Engineer: The target is Avd, a diversity-generating retroelement protein from Aliarcobacter, or possibly one domain of it: MENRYFLIEKKIKDLISYINIYSKHLPKHEKYVLGEKLRRLSYEILELAITVNKKVFKKTDLTQLNIKHEILRQLVEVSYDLGYVDKVQRYHHLSLLIDELGKMIGSWIKKLPKSGEN

The starting binder is a nanobody of 122 residues: QVQLQESGGGLVQAGGSLRLSCAVSGSLSSFDYVGWYRQAPGKQREFVASINKYGRTLYRDSVKGRFTISRDNAKNTVYLQMNSLKPEDTAVYYCNAVKLDFSNPDGVEDYWGQGTQVTVSS

Computed backbone of the complex, before any changes:
């Protein structure tokens, strides 16, 4: 359980770091709009992961973590679909980090006790 | 030392098919994603397709629906199935394998094959 959290925490911090790189390469008009949104989401994801780790009853906050993760995935896909990415490798690298985190969150959800609010 | 070896190129009529293979001398599962690029004479190398270690694929728009990338970790091989080939697909095709590496200033460590020629005649 704690080993799982440390792996998730590390992955989220890697994601935050790469989102800062990714955002710098967005068009000027989006650096302060979409780039800011991506960065804010990544910080909220870390806050939620910490909250889930510290709480006895995890289901509500883990569900919110999962939702924020999907919103992040979708906004990154939008940035690619709108042609904001001049190097496909940057989108691919960010997508990989998002996919890896999604697998970890999904595993965390599956490991929750099924007895009520746990 | 990781080495990538492409095969399966050749001459084919327009509308035909080819299957490219890329043999990886190490463990394919140790890479975060693998893919294909191509370069026609006098042009810049361009992205064709990629697949990450979880199976998510990405394709260049001009090849979507015609090309399919896949991987077989047991055989340490990546495949590119190319259907409905057109003369504009003529190029040298390169295999690429990538590890994410944040200790590197570029954030990645990547490896390239030597390429295989694909020629599509009208």
């Amino acid at each position: 359980m704690e080993n799982r959290y440390f792996l998730i925490e590390k992955k989220i911090k890697d994601l935050i770091s790469y989102i800062n790189i990714y955002s710098k390469h967005l068009p000027k008009h989006e650096k302060y709009v979409l780039g800011e949104k991506l960065r804010r989401l990544s910080y909220e994801i870390l806050e939620l992961a910490i909250t889930v780790n510290k709480k006895v009853f995890k289901k509500t906050d883990l569900t919110q973590l999962n939702i924020k993760h999907e919103i992040l995935r979708q906004l990154v896909e939008v940035s690619y679909d709108l042609g904001y990415v001049d190097k496909v490798q940057r989108y691919h690298h960010l997508s990989l980090l998002i996919d890896e985190l999604g697998k970890m969150i999904g595993s965390w959800i599956k490991k929750l006790p099924k007895s009520g609010e746990n | 030392q990781v080495q990538l070896q492409e095969s399966g190129g050749g001459l084919v009529q327009a509308g035909g098919s080819l299957r490219l293979s890329c043999a990886v001398s190490g463990s394919l599962s140790s890479f975060d994603y693998v893919g294909w690029y191509r370069q026609a004479p006098g042009k810049q190398r361009e992205f064709v397709a990629s697949i990450n270690k979880y199976g998510r694929t990405l394709y260049r728009d001009s090849v979507k629906g015609r090309f399919t990338i896949s991987r077989d970790n047991a055989k340490n091989t990546v495949y590119l199935q190319m259907n409905s080939l057109k003369p504009e697909d003529t190029a040298v095709y390169y295999c690429n394998a990538v590890k994410l590496d944040f200790s590197n200033p570029d954030g990645v460590e990547d490896y390239w094959g030597q390429g295989t020629q694909v020629t599509v005649s009208s």

How does it sit on the target?

Analyst: It has no reliably predicted placement. Every structure and outcome here is computed, and none rests on binding measurements. Residues are numbered sequentially along each chain, without an antibody numbering scheme. Each mutant is built on and compared with the best design so far, the incumbent.

Engineer: If we swap in N to K at position 52, in CDR2, does the binder hold onto the target any differently?

Analyst: The asparagine has no contacts we can assign. Yes, the mutant is predicted to lose hold, so the starting design stays. Its placement is also uncertain, which leaves the loss unexplained.

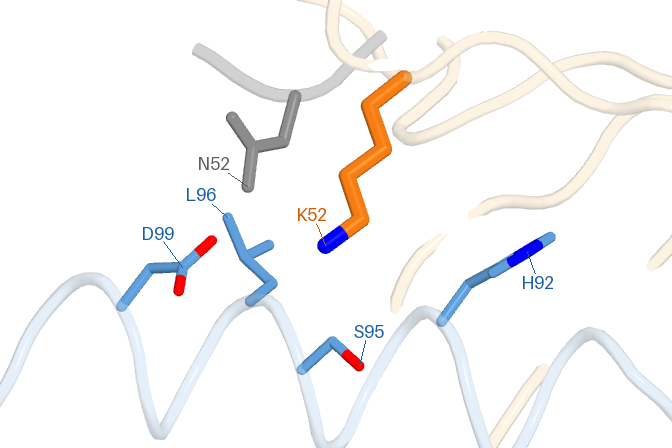
N to K at position 52, with the old side chain gray, the new one orange, and target H92, S95, L96 and D99 blue. In every panel, a dashed line is a polar contact in that particular model; the description keeps to bonds found in a majority of the models.

Engineer: What does P to M at position 105, in CDR3, do to binding?

Analyst: The proline likewise has no known partner. The substitution greatly strengthens predicted binding, and this mutant becomes the incumbent. A definite pose emerges, with M105 against target Y18 and I21 and its backbone hydrogen-bonded to Y18. Methionine offers a longer hydrophobic side chain, and removing proline frees the backbone; either could help.

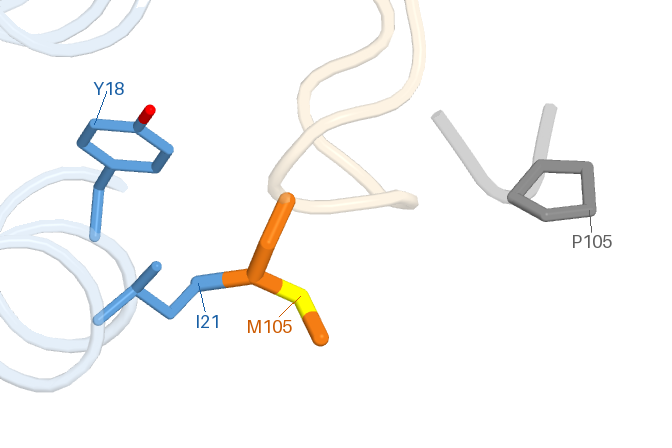
P to M at position 105 beside target Y18 and I21, with the old binder laid onto the new pose.

Engineer: With V to S at position 108, also in CDR3, does the binder still hold on as well?

Analyst: The valine makes no lasting contact with the target. Yes, the predicted hold is far better, and S108 is carried forward with M105. Serine finds no lasting partner either, so contacts don't explain the gain. Perhaps a small polar residue suits the loop's shape or exposure to water.

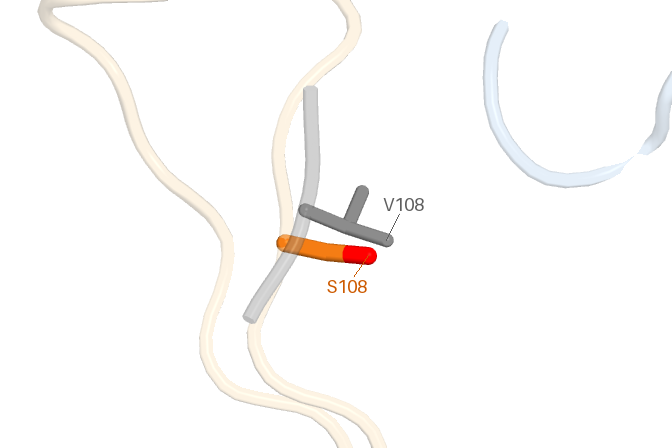
V to S at position 108, with no target residue near enough to draw.

Engineer: Tell me what D to S at position 101 does to affinity.

Analyst: This CDR3 aspartate only grazes target H93. The substitution lowers predicted affinity sharply. Serine grazes H93 too, so the interface offers no clear cause.

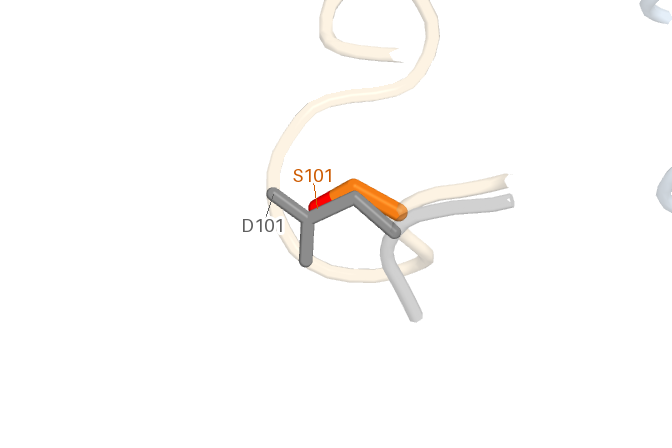
D to S at position 101, with no target residue near enough to draw.

Engineer: Does S to T at position 50, in CDR2, change the binder's hold?

Analyst: The serine hydrogen-bonds to target H92. Yes, the mutant is predicted to lose much of its hold. Threonine rests against H92 without that bond. Binder Y33 also loses its bond to the H92 backbone and its contact with target L96, and binder Y37 its bond to target Q89. The added methyl group may crowd a closely fitted spot.

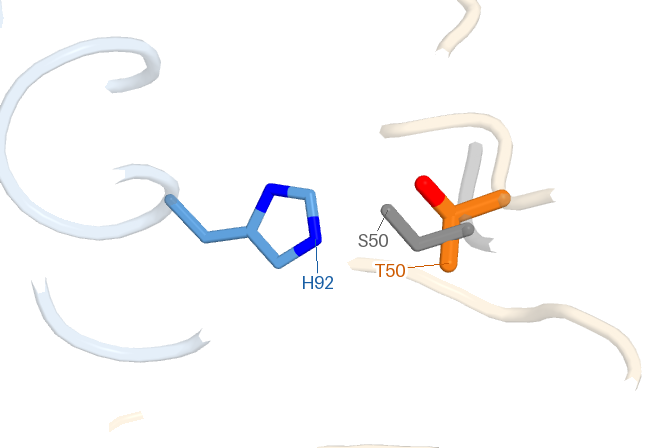
S to T at position 50, beside target H92.

Engineer: What does Y to D at position 54 do to binding?

Analyst: This CDR2 tyrosine lies across target L96, D99, E100 and K103. Predicted binding weakens greatly. The aspartate keeps no steady contact and the pose shifts. Binder F102 gains target Y18, but binder D32 and K53 leave L96, and binder N52 loses its hydrogen bond to D99. A negative charge probably sits poorly beside the target's two acids.

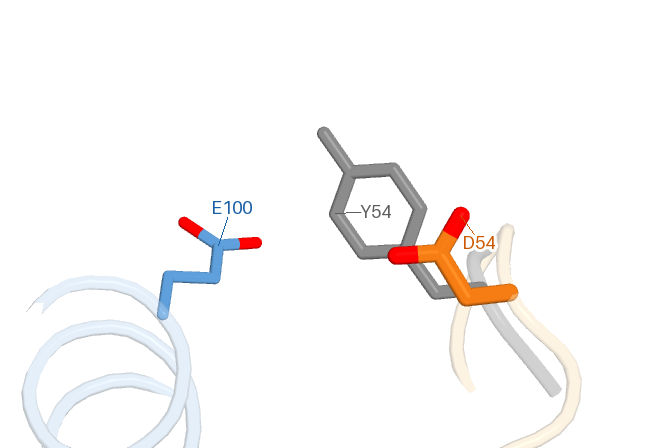
Y to D at position 54 near target E100, with the old binder laid onto the new pose.

Engineer: With Y to N at position 54, replacing that same ring, does the binder hold on as well?

Analyst: Yes, about as well in the prediction, though the incumbent stays. Asparagine touches target D99 and hydrogen-bonds to it. Binder Y33 gives up target L96 and its H92 backbone bond while gaining V88 and Q89. Binder N52 gains a bond to H92, and binder Y37 loses its bond to Q89. The new contacts may offset the missing ring.

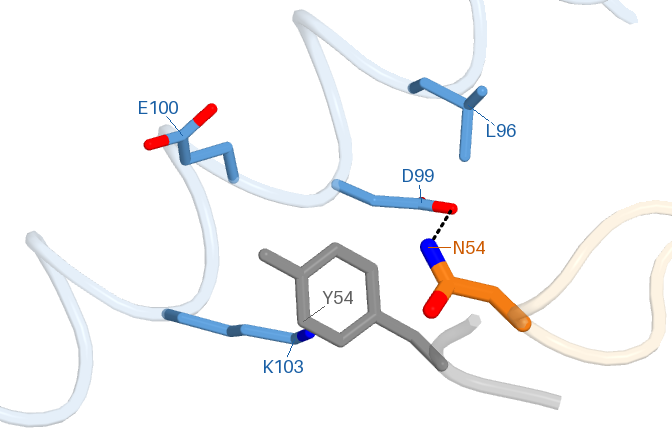
Y to N at position 54, with target L96, D99, E100 and K103.

Engineer: Tell me what L to Y at position 58 does to affinity.

Analyst: This CDR2 leucine nestles against target Y80 and Y91. Predicted affinity falls steeply. The new tyrosine meets target Y91, H92 and S95 but misses Y80. Binder F47 gains H92, while binder L100 loses target L96. The ring may be too large to sit where leucine does.

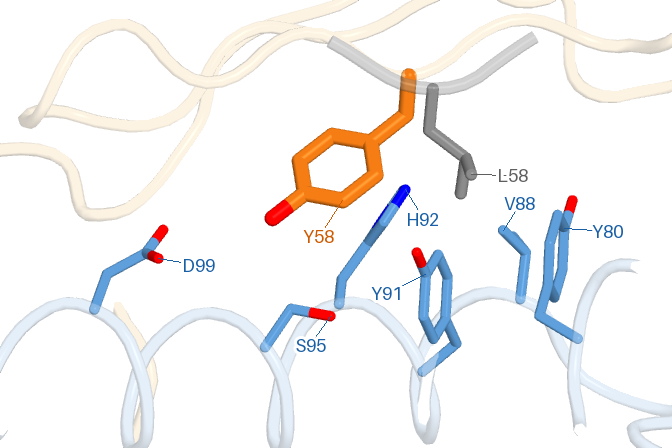
L to Y at position 58, with target residues including Y80, Y91, H92 and S95.

Engineer: If we swap in Y to S at position 33, in CDR1, is the hold any different?

Analyst: The tyrosine lies against target H92 and L96 and hydrogen-bonds to the H92 backbone. Yes, the predicted hold is far weaker. Serine still touches and bonds to H92, but the backbone bond and L96 contact go, as does the bond from binder M105's backbone to target H93. Tyrosine's reach seems to matter.

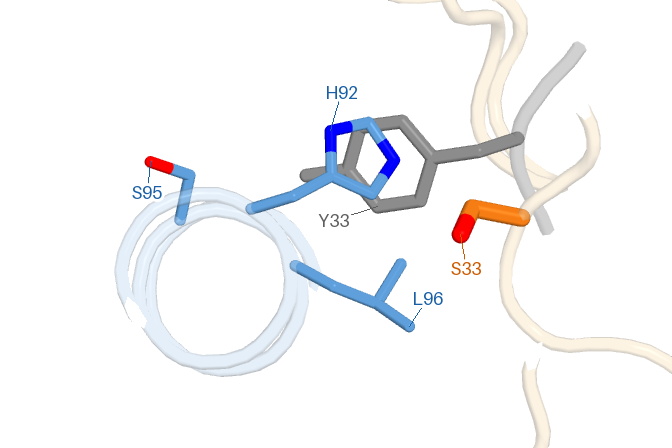
Y to S at position 33, with target H92, S95 and L96.

Engineer: What does Y to K at position 54 do to binding?

Analyst: The tyrosine, again, covers target L96, D99, E100 and K103. Modelled binding weakens greatly. Lysine only brushes L96 and E100, and the pose moves. Binder Y33 and N52 lose their bonds to the target's H92 backbone and D99, and binder R56 no longer rests against target R73. Both charges fare badly where asparagine is tolerated, suggesting that this position prefers a neutral residue despite the nearby acids.

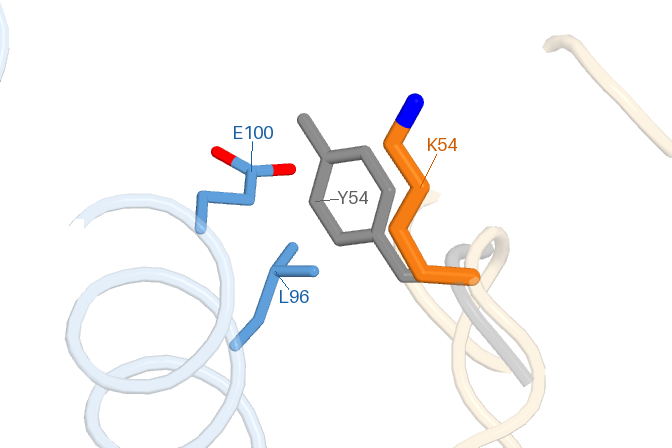
Y to K at position 54 near target L96 and E100, with the old binder laid onto the new pose.

Engineer: With D to N at position 101, where the aspartate skims target H93, does the binder hold on as well?

Analyst: No, it is predicted to hold less well. Asparagine skims H93 too. Binder Y33 trades its bond to target H92's backbone for one to the side chain and loses target L96, while binder Y37 loses its bond to target Q89. Since serine also does worse, the charge may help organize CDR3, with asparagine's similar shape a partial replacement.

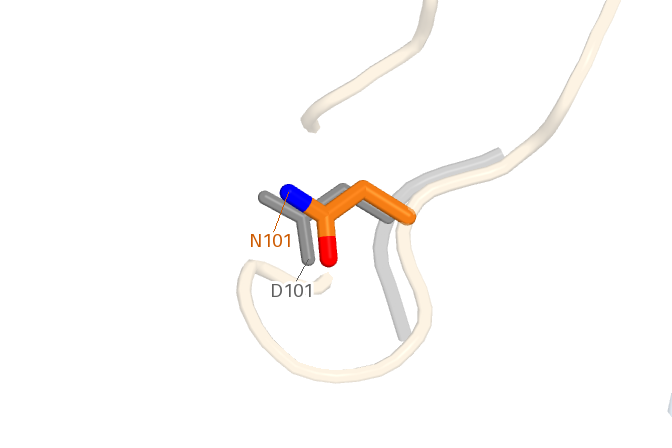
D to N at position 101, with no target residue near enough to draw.

Engineer: Tell me what D to Y at position 32 does to affinity.

Analyst: This CDR1 aspartate touches target L96 and sits near the like charge of target E100. Predicted affinity drops a long way. The mutant can no longer be placed with confidence, so no contacts explain the drop. The ring's bulk might outweigh any relief from repulsion.

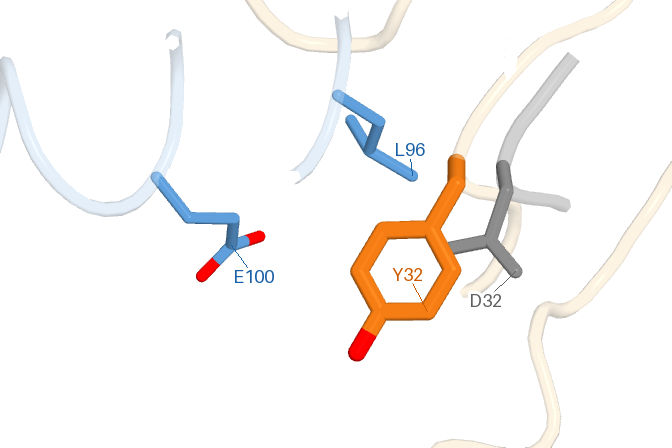
D to Y at position 32, with target L96 and E100.

Engineer: Does R to Q at position 56, in CDR2, change the hold?

Analyst: The arginine forms salt bridges with target E77 and D99 and lies against target R73 despite their shared charge. Yes, the predicted hold is much poorer. This mutant also lacks a dependable pose. Glutamine cannot form salt bridges, so the positive charge probably helps anchor the binder.

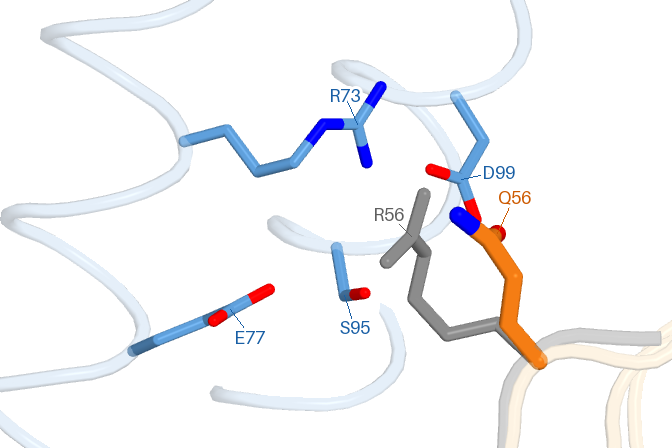
R to Q at position 56, laid onto the earlier design's pose, with target R73, E77, S95 and D99.

Engineer: What does L to N at position 58 do to binding, given that leucine contacts target Y80 and Y91?

Analyst: It greatly weakens predicted binding. Asparagine makes only glancing contact with target Y80, Y91 and H92. Binder F47 gains H92, but binder Y33 loses target L96 and its H92 backbone bond. The polar amide probably fits the two aromatic rings poorly.

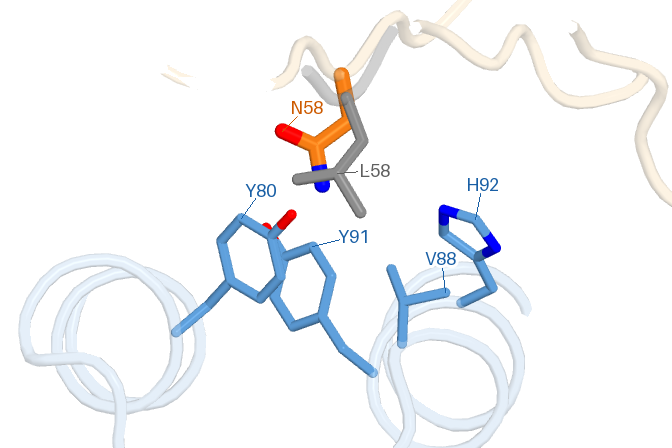
L to N at position 58, with target Y80, V88, Y91 and H92.

Engineer: With L to T at position 58, against those same tyrosines, does the binder hold on as well?

Analyst: Yes, and even better by prediction, so this mutant becomes the incumbent. Threonine keeps contact with target Y80 and Y91. Binder F47 gains target H92, and binder R56 loses its salt bridge with target E77. The F47 contact also appears with tyrosine and asparagine here, so it cannot explain the gain alone. Threonine may allow it while still fitting against both rings.

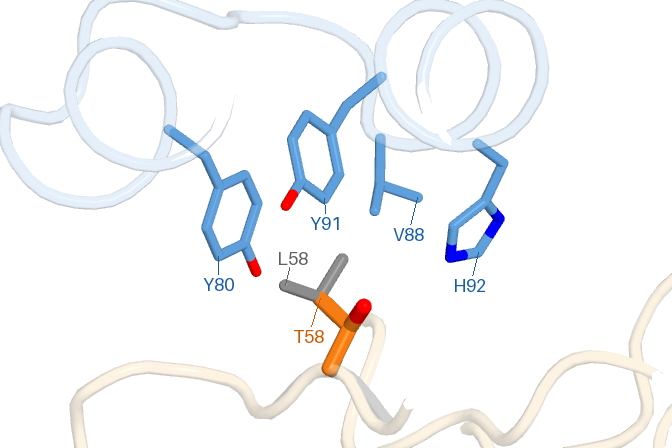
L to T at position 58, with target Y80, V88, Y91 and H92.

Engineer: Tell me what Y to D at position 33 does to affinity.

Analyst: In this incumbent, the tyrosine leans on target H92 and bonds to its backbone. Computed affinity falls sharply. Aspartate touches and bonds to H92 but misses the backbone, and binder N52 loses target L96. As with serine, a short side chain seems unable to stand in for the ring.

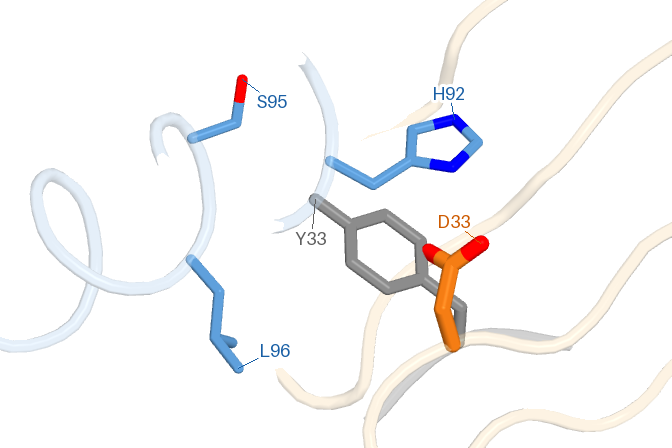
Y to D at position 33, with target H92, S95 and L96.

Engineer: If we swap in N to D at position 104, in CDR3, is the hold any different?

Analyst: The asparagine just brushes target H93. Not really; the predicted hold is about the same, and the incumbent stays. Aspartate brushes H93 too, perhaps too lightly for its charge to matter.

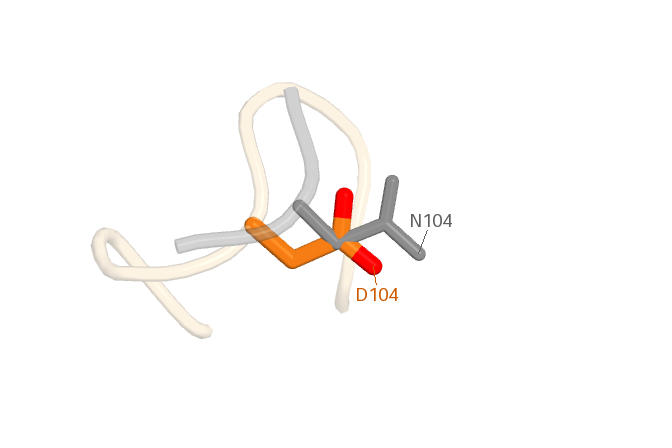
N to D at position 104, with no target residue near enough to draw.

Engineer: What does N to D at position 52 do to binding?

Analyst: The asparagine now rests on target L96 and hydrogen-bonds to target D99. Predicted binding weakens greatly. Aspartate loses both contacts and puts a negative charge beside D99, which probably repels it. Binder R56 gains target S95 and the E77 salt bridge but no longer lies against D99, and binder M105 gains target S17. Binder Y33 and G107 lose their bonds to target H92 and H93, respectively.

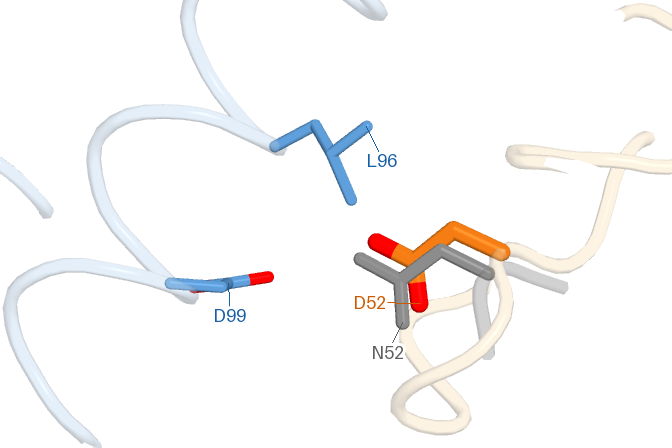
N to D at position 52, with target L96 and D99.

Engineer: Which design comes out best overall?

Analyst: The one carrying P to M at position 105, V to S at position 108 and L to T at position 58. It is predicted to bind far better than the start, with a confidently modelled interface. Its sequence is: QVQLQESGGGLVQAGGSLRLSCAVSGSLSSFDYVGWYRQAPGKQREFVASINKYGRTTYRDSVKGRFTISRDNAKNTVYLQMNSLKPEDTAVYYCNAVKLDFSNMDGSEDYWGQGTQVTVSS

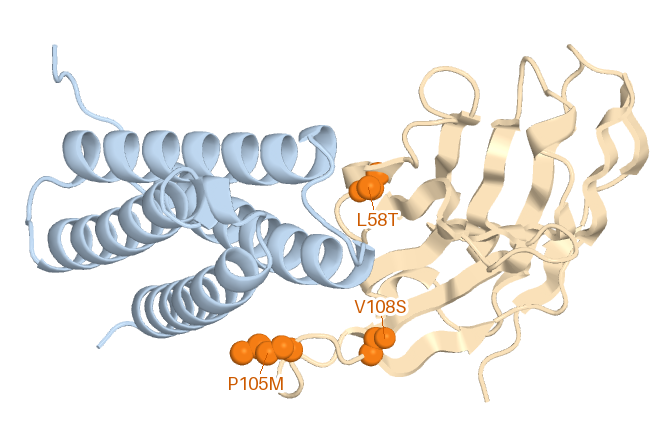
The whole final complex, with the target pale blue, the binder pale orange and the side chains that differ from the start as orange spheres.

Engineer: What does this target want from a binder?

Analyst: The predictions favor a close fit to a mostly helical surface around target H92, H93, L96 and D99. At H92, they favor a long-reaching tyrosine at binder position 33 and a small serine at 50. At D99, they favor a neutral hydrogen-bond donor at 52 and arginine at 56, with tyrosine or asparagine at 54. Target Y80 and Y91 suit a compact side chain at 58 that touches both, threonine ahead of leucine, while target Y18 and I21 suit methionine at 105.

Binder L100 and F102 cover target H93 and L96, and binder K53, K64 and D106 form salt bridges with target E100, D81 and R90, respectively, though no mutant tests these. Binder S108 and D101 are favored despite little or no target contact, possibly through loop shape.

The predictions argue against aspartate or lysine at binder positions 52 and 54, short side chains at 33, extra bulk at 32 or 50, tyrosine or asparagine at 58, and removing the charge at 56 or 101.